# Tuning a minibinder against an organic solvent tolerance-like domain

The target, an organic solvent tolerance-like N-terminal domain-containing protein from the PVC group: MKKLLFILMVAGVCLGQTQDLLVGMEVSGFRVPDYDDQGQLRAQLYGERAKVLENGEVQITNLKIEMYKDGEVAMTVFSPHCFFNKDSRQAHSEGRVLIESGLMTIVGRGFTWSAEAGRFEILHDSKVLVKEAAKTNMKELEL

The starting minibinder, 74 residues long: DEEEKEDAKEEAKLLKKLLEERIAEKEKNDGSKPLKVEVELFEREEGGKPHAILKLTFIFDDEPWIDIYIRFNQ

This is the structural model for those sequences.
């Protein structure tokens, strides 16, 4: 099943007058791919709703970020709410966050993300769960 | 204080050990390129009070992929 890959042109010309014309615009079921320098899919950002705010940020509801390696999802991030700054290509949130990978699950409250820098930071109430199939080492690290 | 720093060091060591064991199991079973995770503990001053920060660096084929910073709540 191929979905039409639609490049969301929220960023291209994000100067004040353009942003004023887009304020209040709302998109449902959007998807934004992110590619590395070799053209390989590095991440995909999904949202149920995206709304352009007066300050120029994009408010995203029910965020999911899939982070790819070798054509497979290696890490997935979920949050009910975030703000994306298209000028800096960074996201931030005061909401809950869950990071799921094959190695561990991380939960917390509040985050920042820079797709370009490959950096994610969880700000409060962090817990790390490491699962091992062959052991009873269900470790919850409360950070 | 010193007790909190020692607790954070022990938690970071435990996390590192568990992650290395998990990676080794995955590498044996999967046969794909190995994922590695480096665990670092350092301090960062916030609001005039030092906080311990756990940095997880995910690495594929000896190339850094993503950093996850986790703040200790104490």
């Amino acid at each position: 099943m191929k979905k039409l890959l639609f490049i969301l042109m929220v960023a291209g010309v994000c100067l004040g007058q353009t942003q004023d014309l887009l304020v209040g615009m709302e998109v449902s079921g959007f998807r934004v791919p992110d590619y590395d320098d070799q053209g390989q899919l590095r991440a995909q950002l999904y949202g149920e709703r995206a709304k352009v705010l007066e300050n120029g940020e994009v408010q995203i509801t029910n965020l999911k970020i899939e982070m790819y390696k070798d054509g497979e999802v290696a890490m997935t991030v979920f949050s009910p709410h975030c703000f994306f700054n298209k000028d800096s290509r960074q996201a931030h949130s005061e909401g809950r966050v869950l990071i799921e990978s094959g190695l561990m699950t991380i939960v917390g409250r509040g985050f920042t993300w820079s797709a370009e820098a490959g950096r994610f930071e969880i700000l409060h109430d962090s817990k790390v769960l490491v699962k091992e199939a062959a052991k009873t080492n269900m470790k919850e690290l409360e950070l | 204080d010193e007790e909190e720093k020692e607790d954070a060091k022990e938690e970071a060591k435990l996390l590192k050990k568990l992650l290395e064991e998990r990676i080794a199991e995955k590498e044996k079973n999967d046969g794909s390129k190995p994922l590695k995770v480096e665990v670092e503990l350092f301090e960062r001053e916030e609001g005039g009070k030092p906080h311990a920060i756990l940095k997880l660096t995910f690495i594929f084929d000896d190339e850094p992929w993503i950093d996850i910073y986790i703040r200790f709540n104490q």

The binder has a helix and three strands. Its third strand pairs with the target strand running from G118 to I122, while its side chains meet a hydrophobic patch around target M75, I99, L103, M104 and I106. Nothing here is measured: the structures and every effect on binding are model predictions. Each trial mutates the baseline, the best binder so far.

## The helix and the paired strand

Trial 1. L15I with I68K probably impairs binding severely, according to the prediction. Helix residue L15 originally touches target L141, and third-strand I68 sits against target M75, I99 and I106. The variant cannot be placed reliably, but a charge in that hydrophobic patch is the likelier culprit.

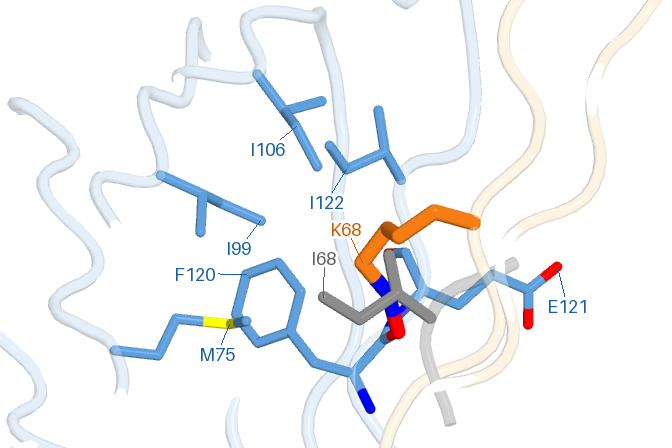
I68K near target M75, I99 and I106, with the old side chain gray, the new one orange and target residues blue. The close-ups each come from a single predicted structure, whose polar contacts are dashed; the text goes by what most predictions agree on, which may be fewer bonds.

Trial 2. Should K26L and V37A be made, predicted recognition of the target will improve, so both enter the baseline. Helix position 26 loosens its contact with target L103, and first-strand position 37 gives up a marginal one. Binder L19 now meets L103 and R22 hydrogen-bonds to the target K131 backbone, although I68 leaves target I99 and I106. The gain may come from the helix settling differently.

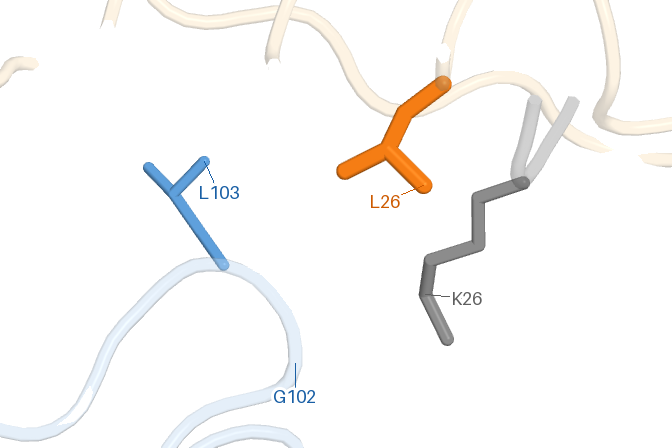
K26L beside target G102 and L103.

Trial 3. The Y69A, I70V variant is predicted to show weaker binding than the baseline. On the third strand, A69 keeps the backbone hydrogen bonds to target F120 and I122 but no longer covers target R119. V70 retains the isoleucine's partners, target I106 and V128. Smaller side chains probably bury less surface.

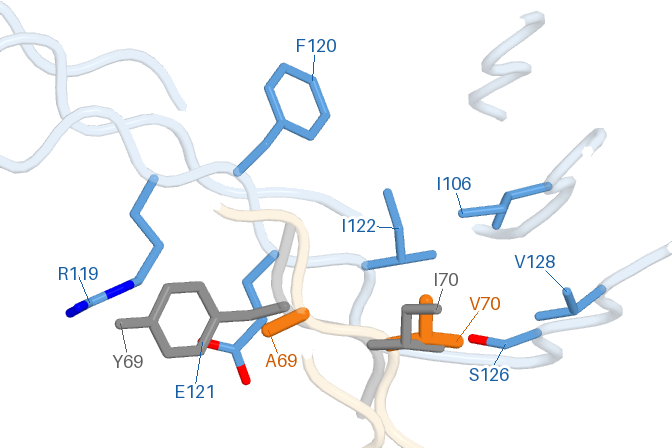
Y69A and I70V with target I106, R119, E121 and V128.

## Both faces of the sheet

Trial 4. With L19H and L35F, the binder is expected to bind much less tightly. In the baseline, helix L19 and first-strand L35 both touch target L103, and L19 also reaches V130. No dependable complex emerges; a polar histidine or a bulky phenylalanine could each disturb this patch.

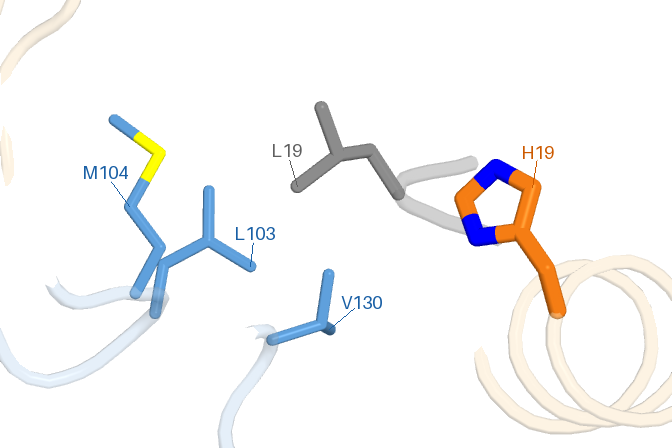
L19H, laid onto the earlier design's pose, near target L103, M104 and V130.

Trial 5. There is reason to expect that R44M, F60T, I68Q and Y69F together make binding far weaker. First-strand M44 cannot keep the salt bridge to target E121, and Q68 trades target M75 and F120 for I122. Second-strand T60 still meets target K69, and F69 keeps the tyrosine's contacts. A polar amide in the core is a plausible cause, though not isolated.

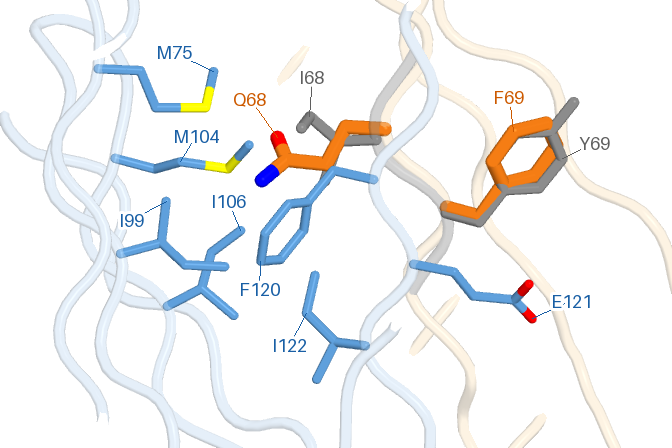
Y69F and I68Q with target M75, F120, E121 and I122.

Trial 6. Combining R22N, K33Y, L35V and I68A is predicted to impair binding. The shorter N22 loses the helix's hydrogen bond to target K131. Loop residue 33 swaps a salt bridge with target D70 for contacts with G102 and L103, and V35 stays on L103. A68 only grazes target I106 and F120, perhaps leaving the core underfilled.

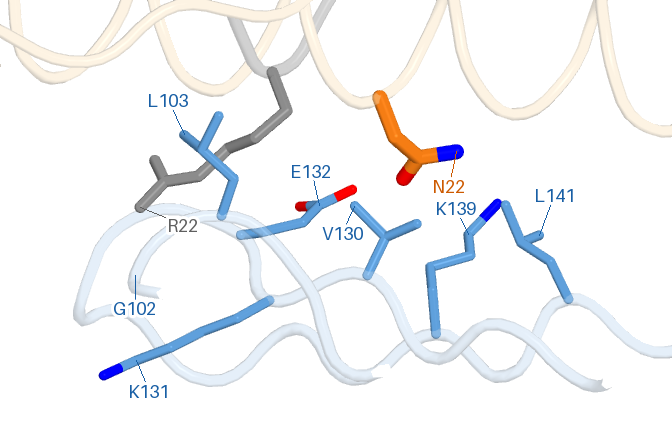
R22N near target V130, K131, E132 and K139.

Trial 7. Should Y69L and R71H be made, modelled recognition will improve, and both are carried forward. L69 covers target R119 and E121 as the tyrosine did. Further along the strand, H71 replaces arginine's salt bridge to target E121 with a hydrogen bond and lies against E121, I122 and L123. Binder R44 also loses its bridge to E121, so close fit may matter more here than charge pairing.

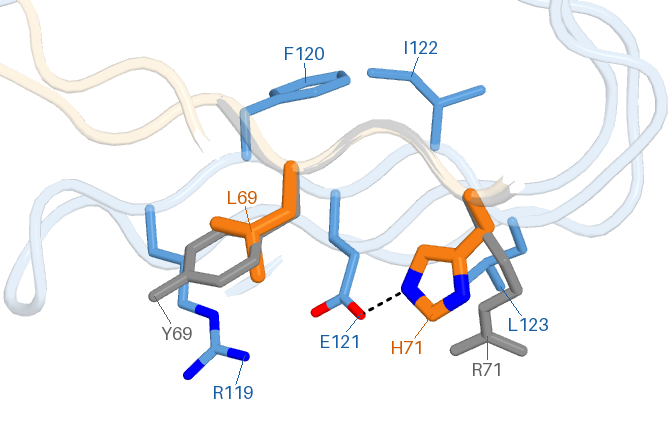
R71H and Y69L along target R119 to L123.

## The aromatic flank and the core

Trial 8. The F60W, W65F variant shows predicted binding on par with the baseline, which stays. W60 adds target A74 to its contact with K69. Third-strand F65 loses the tryptophan's hydrogen bond to the target Y68 backbone and most of its neighbors, keeping M67 and gaining R42. The two changes may offset each other.

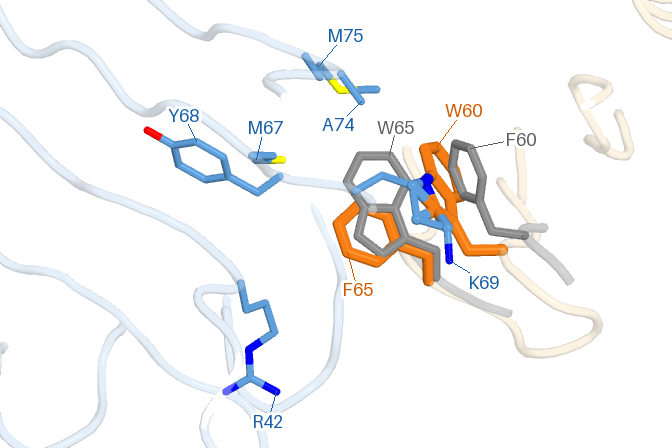
W65F and F60W near target M67, Y68, K69 and A74.

Trial 9. With K13E, F60W, I70L and N73R, the binder is expected to bind more tightly, and all four join the baseline. W60 adds target A74 and a hydrogen bond to D70, which phenylalanine cannot make. L70 shifts from target I106 and V128 to I122 and S126. Helix position 13 stays clear of the target, and R73, ending the third strand, keeps a hydrogen bond to the target L123 backbone. Binder I68 regains target I99, and D67 forms a salt bridge with target R119. No single mutation can be credited.

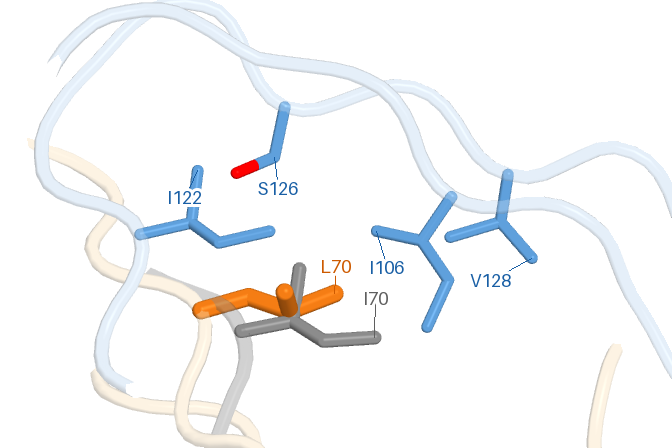
I70L among target I106, I122, S126 and V128.

Trial 10. There is reason to expect that L35V with F58Y makes binding much weaker. V35 still touches target L103. Second-strand Y58 keeps target M75 and hydrogen-bonds to S101, but gives up L103 and M104. The hydroxyl may pull the ring off its hydrophobic seat, although the smaller valine could contribute.

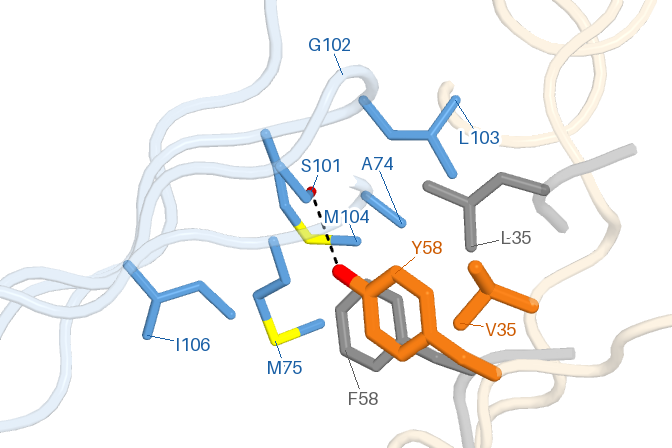
F58Y and L35V near target M75, S101, L103 and M104.

Trial 11. W65F with I66L probably makes no real difference to modelled binding, and neither is kept. F65 holds target K69 and A74 but releases M67 and M75. Its neighbor L66 still covers those methionines and adds target G118 and R119, which may compensate.

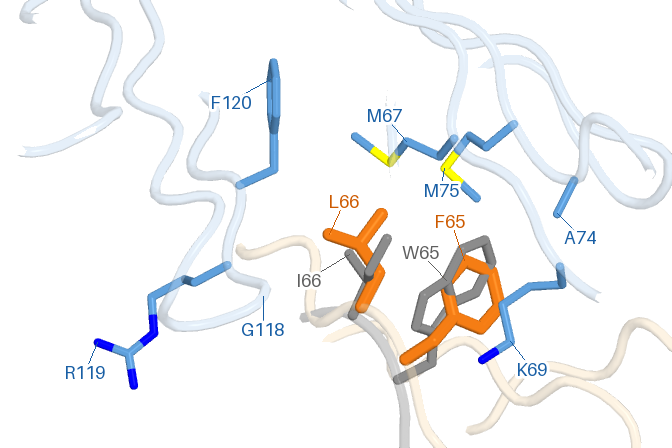
W65F and I66L with target M67, K69, A74, M75 and R119.

Trial 12. Should L15D, K33H, A37M and I68L be made, predicted recognition will deteriorate. D15 puts a charge against hydrophobic target V128, and L68 keeps target M75 and F120 but loses I99 and I106. Either could be costly. Position 33 remains out of contact, and M37, like the alanine, only brushes target L103 and M104.

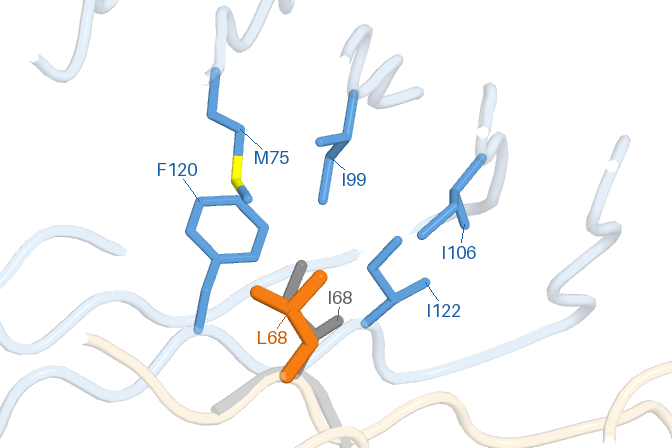
I68L among target M75, I99, I106 and F120.

Trial 13. The K33I, L70M variant is predicted to show weaker binding than the baseline. Neither residue at 33 engages the target steadily, while M70 keeps target S126 and exchanges I122 for V128. Contacts are gained elsewhere, so the interface offers no clear explanation.

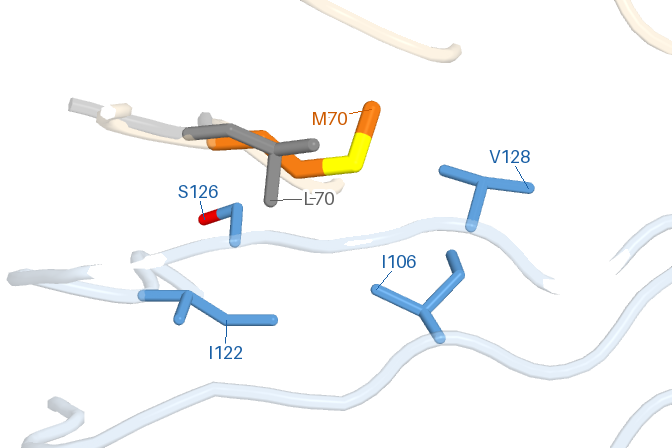
L70M near target I122, S126 and V128.

Trial 14. With L18E and I68V, the binder is expected to bind about as tightly, so the baseline stands. Helix position 18 has no steady partner either way. V68 loses target M75 but keeps I99, I106 and F120 and adds I122, suggesting that a smaller β-branched side chain also fits.

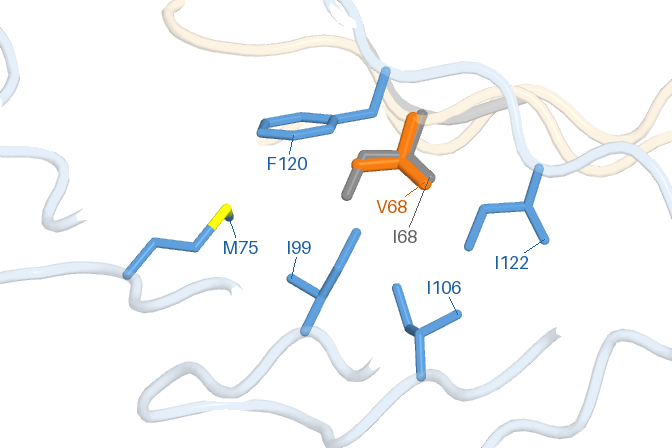
I68V among target M75, I99, I106, F120 and I122.

## Around target D70 and L103

Trial 15. There is reason to expect that E63K with W65F leaves binding essentially unchanged, and neither is adopted. K63, early in the third strand, gains a salt bridge with target D70, and F65 keeps the tryptophan's contacts with target M67, K69, A74 and M75. Binder D67 loses its bridge to target R119, perhaps canceling the gain.

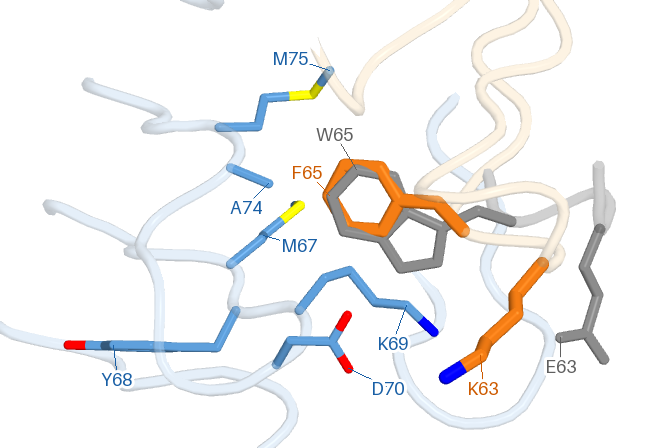
W65F and E63K near target M67, K69, D70 and M75.

Trial 16. Combining L19W, N29L, A37M and R73L is predicted to impair binding badly. W19 and M37 turn glancing contacts into firm ones, both with target M104 and W19 also with L103 and V128. Helix position 29 stays unengaged, and L73 loses the hydrogen bond to target L123. Binder F58, W60 and I66 each lose a partner, so the added bulk may displace the sheet.

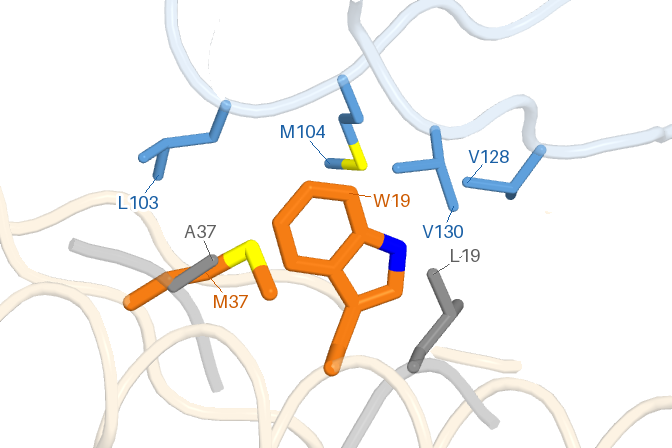
L19W and A37M beside target L103, M104, V128 and V130.

## What the target wants

The best design comes from trial 9 and carries K13E, K26L, V37A, F60W, Y69L, I70L, R71H and N73R. It is predicted to bind far better than the start, with a confidently modelled interface.

Its sequence: DEEEKEDAKEEAELLKKLLEERIAELEKNDGSKPLKAEVELFEREEGGKPHAILKLTFIWDDEPWIDILLHFRQ

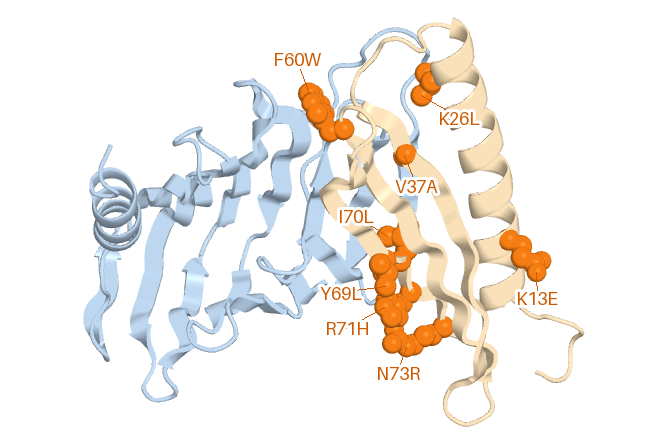
The final complex, with the target pale blue, the binder pale orange and side chains that differ from the start as orange spheres.

The predictions favor a strand whose residues 67, 69 and 71 pair with the target backbone at G118, F120 and I122. Along it they favor leucine at 69 over target R119 and E121, leucine at 70, histidine at 71 to hydrogen-bond with E121, and a polar residue at 73 reaching the target L123 backbone.

In the core, they favor isoleucine or valine at binder 68 against target I99, I106 and F120, and phenylalanine at 58 against target M75, L103 and M104. The flank around target K69 and A74 suits tryptophan at 60 and either tryptophan or phenylalanine at 65. Leucines at 15 and 35 cover target V128 and L103, while R22 lies along target V130 and E132.

Since the mutations came in groups, the cautions are inferences. The predictions argue against charged, polar or very small side chains at binder 68, a hydroxyl at 58, a charge at 15, and bulky rings at 19 or 35.